The target is an adhesin from Chloroflexota, or possibly a single domain of one. Its binding site is built mostly from beta strands, with a helix and a short loop alongside, and it mixes leucines and isoleucines with polar side chains.

Target sequence: MIKVTERAREELKKILSDNTDNPEESLRLAATAQGQLGLAIDVELPGDQVVEHEGSKVLLVQEELAVMLLGITLDVEDAPEGPRLIIISEP

The starting binder is a nanobody (VHH) of 116 residues: QVQLQESGGGLVQPGGSLRLSCAASGDVSSILIVGWYRQSPGKQRELVATISIFGLVYHVYSVKGRFTISRENAKNAWYLQMNSLKPEDTGVYYCHAALRGGRDSWGQGTQVTVSS

This is the structural model for those sequences.
């Protein structure tokens, strides 16, 4: 449901491998009560939308949140210090 | 608890640039998301940009391409680089941290004035 570009899947995999050696852990996209989006390390739960990259589960999104994020894309922009994971909202 | 202190505000002409800084102290390991908000006279405080742990970034449409939120690597400091400033960017800018457990913290604010 949420759109995740190929570049974003690559970056998520890199972030994940830099921050955990546990093969059951993935990055979770989560929202605060104010609707701010962030990432955390978590394990898959029933009902998660799972985004994969080259056989790895790189992003988990709770089903209800995934529905609320229709029209949101995770992408990457180039920056002087390396690629940055960004959120793009469609009008 | 987390304490936030903003700096870098000031008076600048239209088209100019400023860099805001936010320094965190206290229980900084509890910080999940840092955001910049602004409040213009007579208006409600509005979100400008956020950056989370692990580097997920969002900017509101009105500042996209002009403002850049960033984090000082391995430090408890965050920045808002503001370029191509317009009079409508005038306001008090606040640093905000969303914390583990649903808590949050606000800084005291720094004044930004864009005037010809």
């Amino acid at each position: 449901m949420i759109k995740v570009t190929e570049r974003a899947r690559e970056e998520l995999k890199k972030i994940l491998s830099d921050n955990t050696d546990n093969p059951e852990e993935s990055l979770r996209l989560a929202a605060t009560a104010q609707g701010q989006l962030g990432l955390a390390i978590d394990v898959e739960l029933p009902g998660d939308q799972v985004v994969e990259h080259e056989g790895s589960k790189v992003l988990l999104v709770q089903e209800e949140l995934a529905v609320m994020l229709l029209g949101i894309t995770l992408d990457v922009e180039d920056a002087p210090e390396g690629p940055r994971l960004i959120i793009i909202s469609e009008p | 608890q987390v304490q936030l202190q903003e700096s870098g505000g000031g008076l600048v002409q239209p088209g100019g640039s400023l860099r805001l800084s936010c320094a965190a102290s206290g229980d900084v390991s509890s910080i999940l998301i840092v955001g910049w908000y602004r409040q213009s006279p007579g208006k409600q405080r509005e979100l400008v940009a956020t950056i989370s742990i692990f580097g997920l970034v969002y900017h509101v449409y009105s500042v996209k391409g002009r403002f850049t939120i960033s984090r000082e690597n391995a430090k408890n400091a965050w920045y808002l680089q503001m370029n191509s400033l317009k009079p409508e960017d005038t306001g008090v800018y606040y640093c905000h941290a969303a914390l583990r457990g649903g808590r949050d913290s606000w800084g005291q604010g720094t004044q930004v004035t864009v005037s010809s």

Numbering runs sequentially along each chain and follows no antibody scheme. All structures here are modeled, so every effect on binding is a prediction rather than a measurement.

At the start, the binder's CDR2 lies along the site, with Phe54, Leu56 and Tyr58 against hydrophobic target residues and Val57 paired with a target strand. Binder Ile33, Tyr37 and Thr50 gather around the target's Gln36. Each step makes one or two substitutions in the incumbent, the best binder so far, and is judged against it. Substitutions carry forward only when the variant becomes the new incumbent.

Q: What happens with tyrosine in place of Ile53 and glutamate in place of Tyr58, both in CDR2?

A: The variant ranks far worse. Ile53 only grazes target Leu39, while Tyr58 rests on target Ile87, and after the change the binder has no reliable placement. Trading an aromatic ring for a charge beside an isoleucine is a plausible cost, but the bulkier residue at 53 could also contribute.

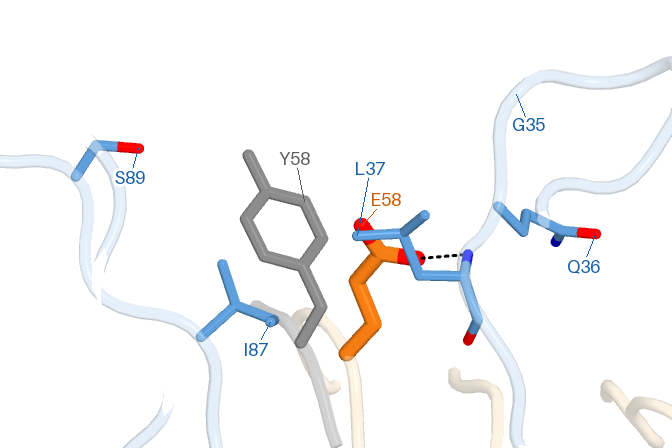
Glutamate in place of Tyr58 near target Ile87 and Ser89, with the old side chain gray, the new one orange and target residues blue. Each close-up shows one of several predicted models, with close polar atoms joined by dashes; the text follows the consensus of the predictions, so the two can differ.

Q: How about tyrosine in place of Ser52 and methionine in place of Val57, also in CDR2?

A: Predicted binding is greatly reduced. Ser52 sits lightly against target Leu37, Gly38 and Leu39. Val57 touches target Arg84 and makes backbone hydrogen bonds with Leu85 and Ile87. No dependable complex emerges for the variant. Tyrosine may not fit the serine's space, and methionine lacks the beta branching that suits a strand.

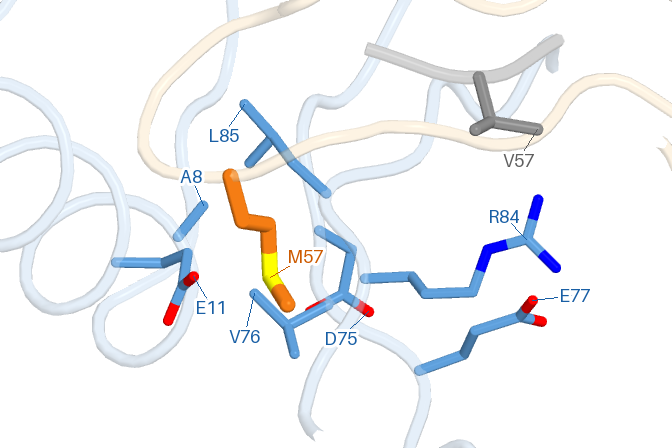
Methionine in place of Val57, overlaid on the earlier design's pose near target Arg84 and Leu85.

Q: What about threonine in place of Val57, with tyrosine in place of His96 in CDR3?

A: This pair is predicted to be very damaging, and its contacts are uncertain. Threonine keeps valine's shape but adds a hydroxyl where the side chain meets target Arg84. Tyrosine puts a larger ring where His96 just reaches target Gln36. Either could be responsible.

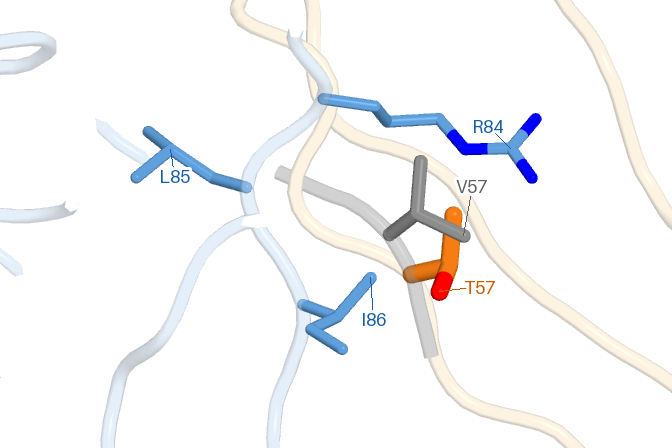
Threonine in place of Val57, beside target Arg84, Leu85 and Ile86.

Q: And glutamine in place of His96, on its own?

A: It ranks better and becomes the incumbent. Where histidine only brushes target Gln36, glutamine forms a hydrogen bond with it. A flexible amide can both donate and accept hydrogen bonds, which probably helps it meet the target's own amide at a suitable angle.

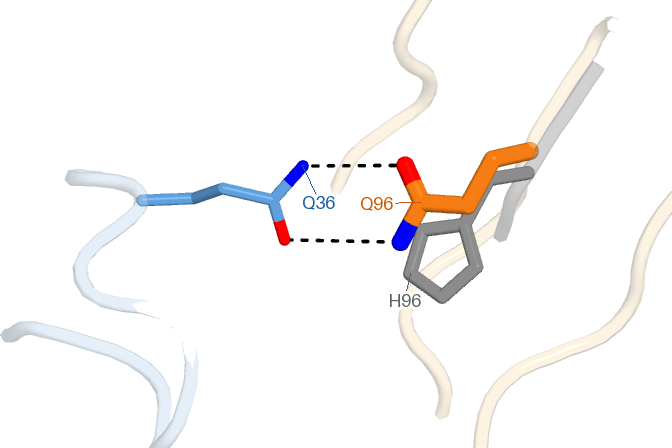
Glutamine in place of His96, with target Gln36.

Q: What does alanine in place of Ile33 do in CDR1?

A: It is predicted to diminish binding sharply. In the incumbent, Ile33 lies against target Gln36 and Gly38, whereas the alanine variant finds no convincing position. A lone methyl group is probably too short to supply that packing.

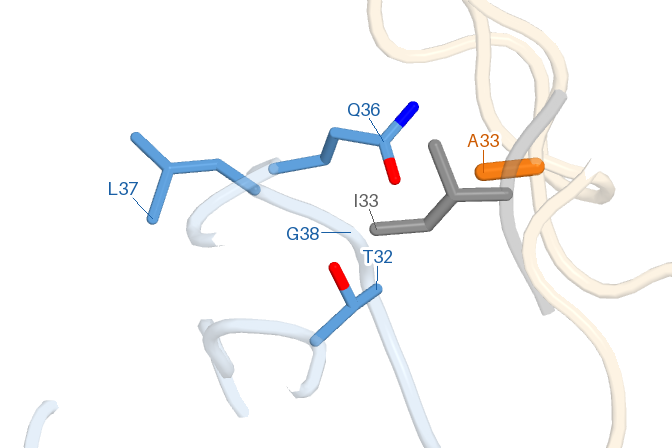
Alanine in place of Ile33, near target Thr32, Gln36 and Gly38.

Q: What follows from leucine in place of Ile53 and isoleucine in place of Val57?

A: Predicted binding is improved, and both substitutions join Gln96 in the incumbent. Leu53 is as marginal a neighbor of target Leu39 as Ile53. Ile57 keeps the backbone bonds and the contact with target Arg84, and also reaches target Ile86. Its extra carbon, added without losing beta branching, is the likelier source of the gain, although this step does not isolate it.

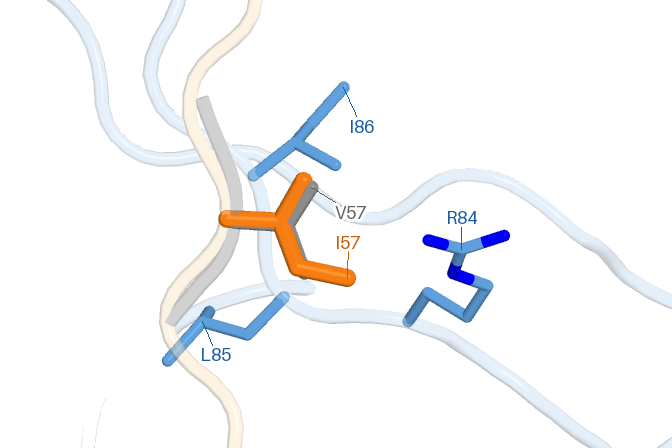
Isoleucine in place of Val57, alongside target Arg84, Leu85 and Ile86.

Q: How does the binder fare with threonine in place of Ile33 and asparagine in place of Ser52?

A: It is predicted to bind much more weakly. In the current incumbent, Ser52 nestles against target Gly38 and hydrogen bonds to the backbone of Leu39, while Ile33 touches target Gln36. The variant cannot be placed reliably. Asparagine may be too long for serine's bond, and threonine offers less nonpolar surface than isoleucine.

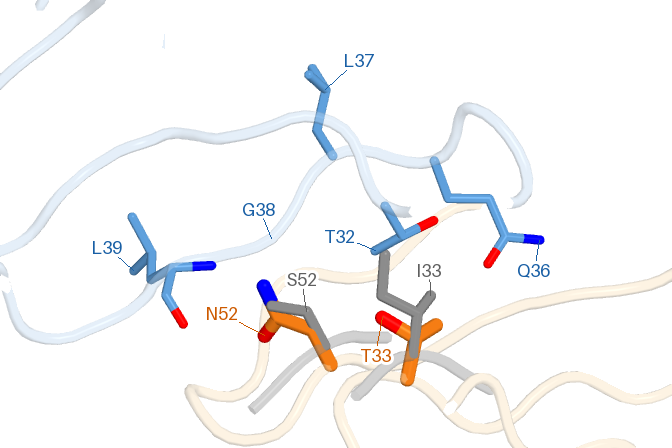
Asparagine in place of Ser52 and threonine in place of Ile33, near target Gln36, Gly38 and Leu39.

Q: What comes of tryptophan in place of Leu56 in CDR2 and glycine in place of Ala98 in CDR3?

A: The design ranks far worse, with no clear binding geometry. Leu56 fits among target Leu37, Gly38, Leu39, Leu85 and Ile87, a hydrophobic patch that an indole ring may overfill. Ala98 hardly meets target Thr32 and Gln36, but glycine could loosen its loop.

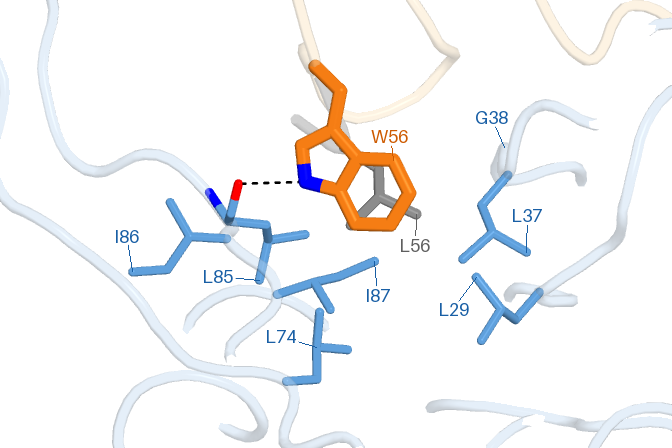
Tryptophan in place of Leu56, among target Leu29, Leu37, Leu74, Leu85 and Ile87.

Q: What if the binder has histidine in place of Ile33 and phenylalanine in place of Ile57?

A: Predicted binding is heavily reduced. The isoleucines contact target Gln36 from position 33 and target Arg84 and Ile86 from position 57. Flat rings may fit poorly where these branched chains sit, though the modeled complex is too uncertain to show it.

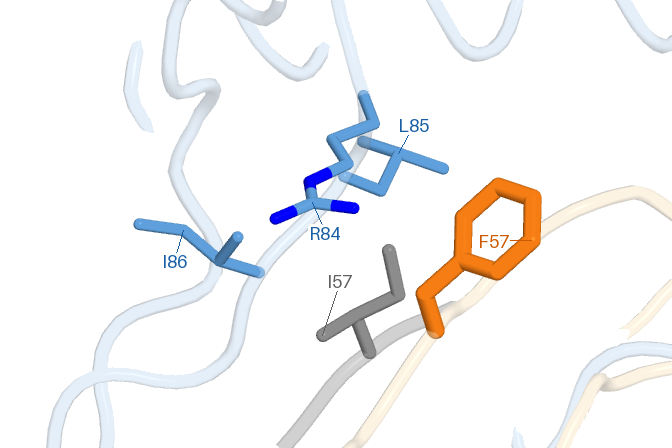
Phenylalanine in place of Ile57, by target Arg84, Leu85 and Ile86.

Q: What is the effect of phenylalanine in place of Gly35, at the end of CDR1?

A: It is predicted to be highly damaging. Binder Gly35 has no steady contact with the target and the variant has no trustworthy pose, so contacts do not explain the result. A large ring might crowd neighboring binder residues.

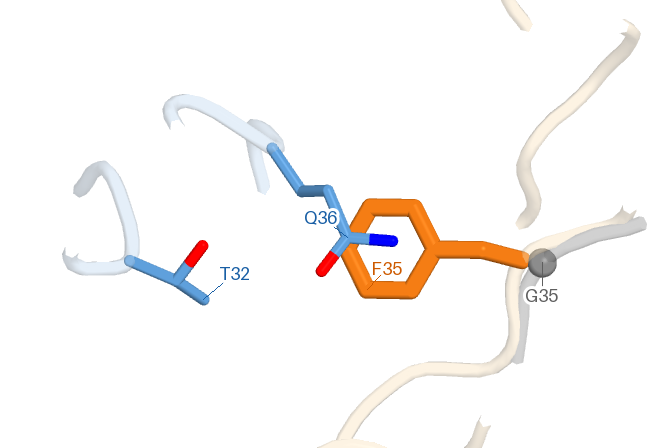
Phenylalanine in place of Gly35, overlaid on the earlier design's pose with target Thr32 and Gln36.

Q: How about glutamate in place of Thr50 and tyrosine in place of Ser52, both in CDR2?

A: Together they are predicted to diminish binding greatly. Thr50 leans on target Gln36 and Ser52 bonds to the backbone of target Leu39, but the variant's contacts are unresolved. Both steps with Tyr52 fare badly, consistent with limited room there, yet neither tests it alone. The new charge at 50 may matter too.

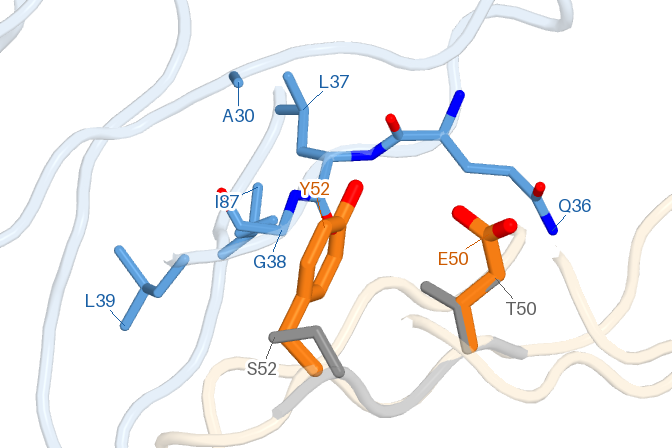
Tyrosine in place of Ser52 and glutamate in place of Thr50, overlaid on the earlier design's pose near target Gln36, Gly38 and Leu39.

Q: What does asparagine in place of Tyr58 do?

A: It ranks worse. Asparagine still contacts target Ile87, as tyrosine does, so the difference seems to lie in the quality of that contact. A small polar amide probably covers a hydrophobic side chain less well than an aromatic ring.

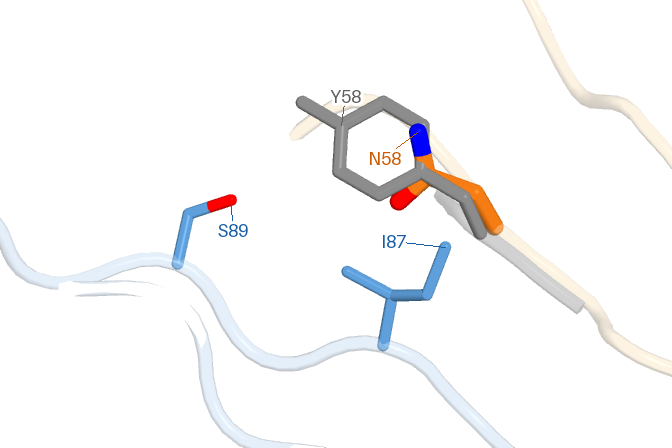
Asparagine in place of Tyr58, with target Ile87 and Ser89.

Q: And threonine in place of Ile33, this time with leucine in place of Ile57?

A: The variant is predicted to bind far more weakly and has no settled position on the target. Leucine matches isoleucine in size but branches farther from the backbone, which may suit the strand and target Arg84 and Ile86 less well. However, Thr33 appears in an earlier loss, and poorer packing against target Gln36 could be enough.

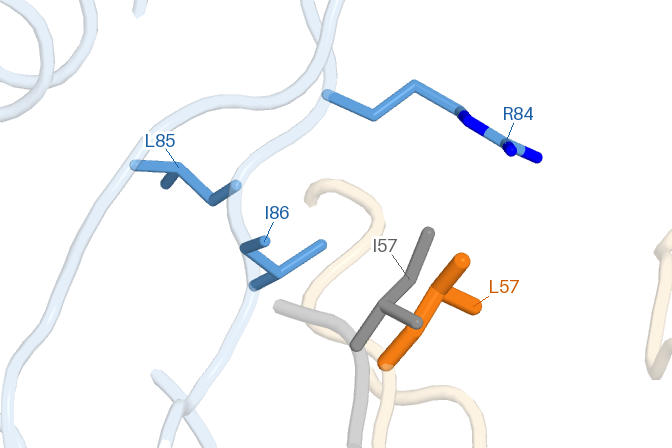
Leucine in place of Ile57, next to target Arg84, Leu85 and Ile86.

Q: What happens with leucine in place of Ile33 and tryptophan in place of Leu53?

A: This combination ranks far worse, and no reliable interface is found. Leucine reshapes the side chain that meets target Gln36, while tryptophan adds considerable bulk where Leu53 only skims target Leu39. The two effects cannot be separated.

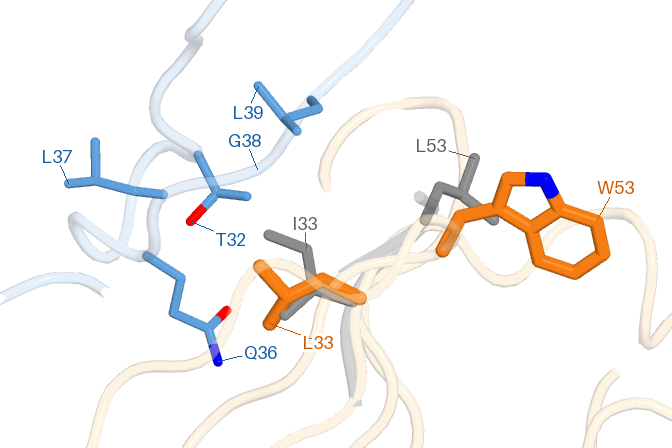
Leucine in place of Ile33 and tryptophan in place of Leu53, overlaid on the earlier design's pose near target Gln36 and Leu39.

Q: What about isoleucine in place of Phe54 and valine in place of Ala98?

A: Predicted binding is sharply reduced, leaving the new contacts unknown. Phe54 spans target Ile15 and Asn19 on the helix and Leu27, Leu39, Ala40 and Ile41 on the strands. Isoleucine is hydrophobic too, but may lack the reach to bridge them. Valine also adds bulk where Ala98 lightly touches target Thr32 and Gln36.

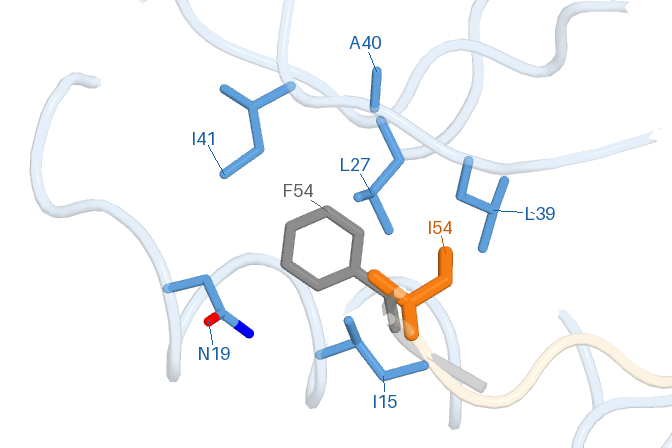
Isoleucine in place of Phe54, overlaid on the earlier design's pose among target Ile15, Asn19, Leu27, Leu39 and Ile41.

Q: How does the binder fare with valine in place of Ile33 and tryptophan in place of Tyr58?

A: The pair is predicted to boost binding, and both enter the incumbent. Val33 keeps the contact with target Gln36 and adds Thr32, while Trp58 offers target Ile87 a broader ring. CDR3 gains contacts as well: Ala98 now rests against target Thr32, the backbone of Gly102 hydrogen bonds to target Gln34, and Asp104 lies against that same glutamine. The smaller valine may let the loop settle closer, but neither substitution can take sole credit.

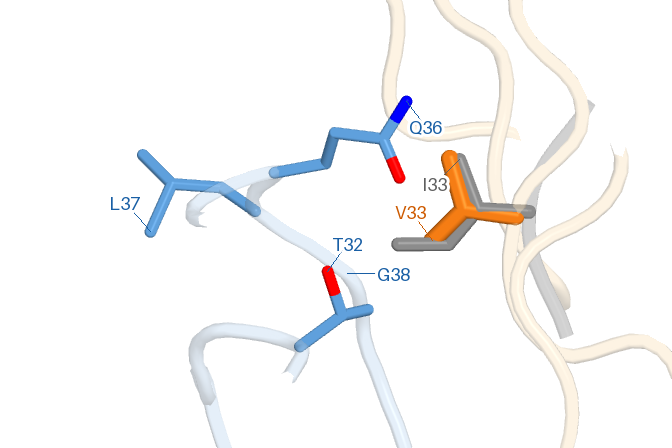
Valine in place of Ile33, near target Thr32 and Gln36.

Q: What follows from leucine in place of Thr50 and methionine in place of Phe54?

A: The result ranks far worse and cannot be positioned with confidence. Flexible methionine may be a poor stand-in for a rigid ring between the target's helix and strands. Leucine, larger than threonine and lacking its hydroxyl, could also crowd target Gln36.

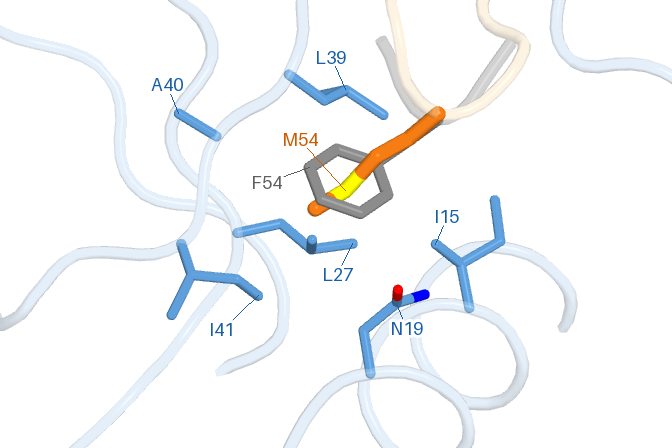
Methionine in place of Phe54, among target Ile15, Asn19, Leu27, Leu39 and Ile41.

Q: What if the binder has asparagine in place of Val33 and methionine in place of Ala98?

A: These substitutions are predicted to be severely damaging. Val33 and Ala98 both present small nonpolar surfaces to target Thr32, and the variant shows no dependable arrangement. A polar amide at one position or a long chain at the other could upset that close fit.

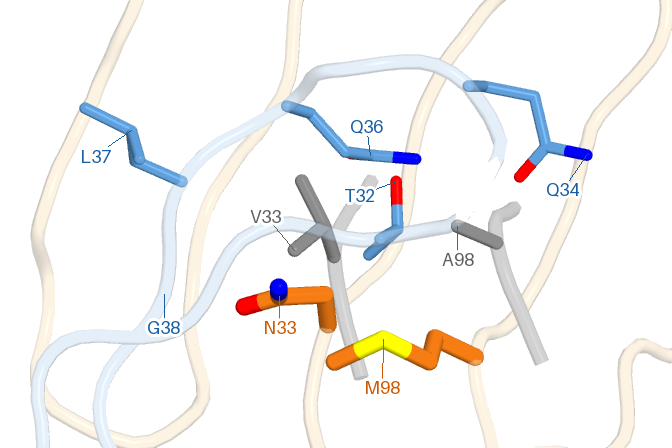
Asparagine in place of Val33 and methionine in place of Ala98, near target Thr32, Gln34 and Gln36.

Q: What does alanine in place of Gly55 do in CDR2?

A: It is predicted to diminish binding greatly. Gly55 makes only glancing contact with target Leu85 and the variant's placement is uncertain, so contacts offer little explanation. Glycine allows backbone angles that alanine disfavors, and the turn between binder Phe54 and Leu56 may need them.

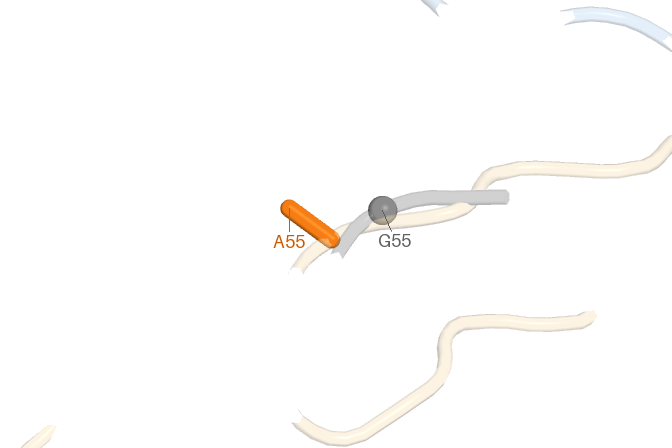
Alanine in place of Gly55, with no target residue close enough to be drawn.

The best design overall ranks far better than the start. It carries valine in place of Ile33, leucine in place of Ile53, isoleucine in place of Val57, tryptophan in place of Tyr58 and glutamine in place of His96.

Final sequence: QVQLQESGGGLVQPGGSLRLSCAASGDVSSILVVGWYRQSPGKQRELVATISLFGLIWHVYSVKGRFTISRENAKNAWYLQMNSLKPEDTGVYYCQAALRGGRDSWGQGTQVTVSS

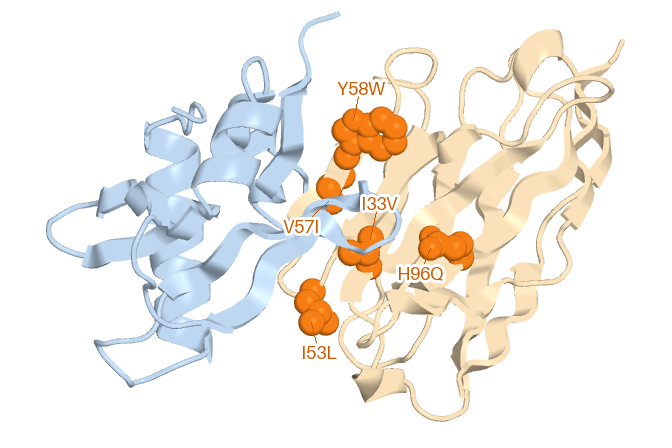
The whole final complex, with the target pale blue, the binder pale orange and side chains that differ from the start as orange spheres.

The predictions favor a binder whose CDR2 pairs backbone to backbone with target Leu85 and Ile87 and covers the hydrophobic surface nearby. That means a phenyl ring at binder position 54 between the target's helix and strands, leucine at 56, a nonpolar beta-branched residue at 57 and a large aromatic at 58. Small residues complete the fit, with serine at 52 bonding to the target backbone and glycine at 55.

Around target Thr32, Gln34 and Gln36, they favor compact packing and neutral hydrogen bond partners. Binder Val33, Thr50 and Ala98 supply the packing, Tyr37 and Gln96 bond to target Gln36, and Gly102 and Asp104 meet target Gln34.

The clearest things to avoid, each tested alone, are alanine at binder position 33 or 55, phenylalanine at 35 and asparagine at 58. Paired substitutions argue more tentatively against added bulk at 50, 52, 53, 56 or 98, a negative charge at 50 or 58, polar residues at 33 or 57, and losing the ring at 54.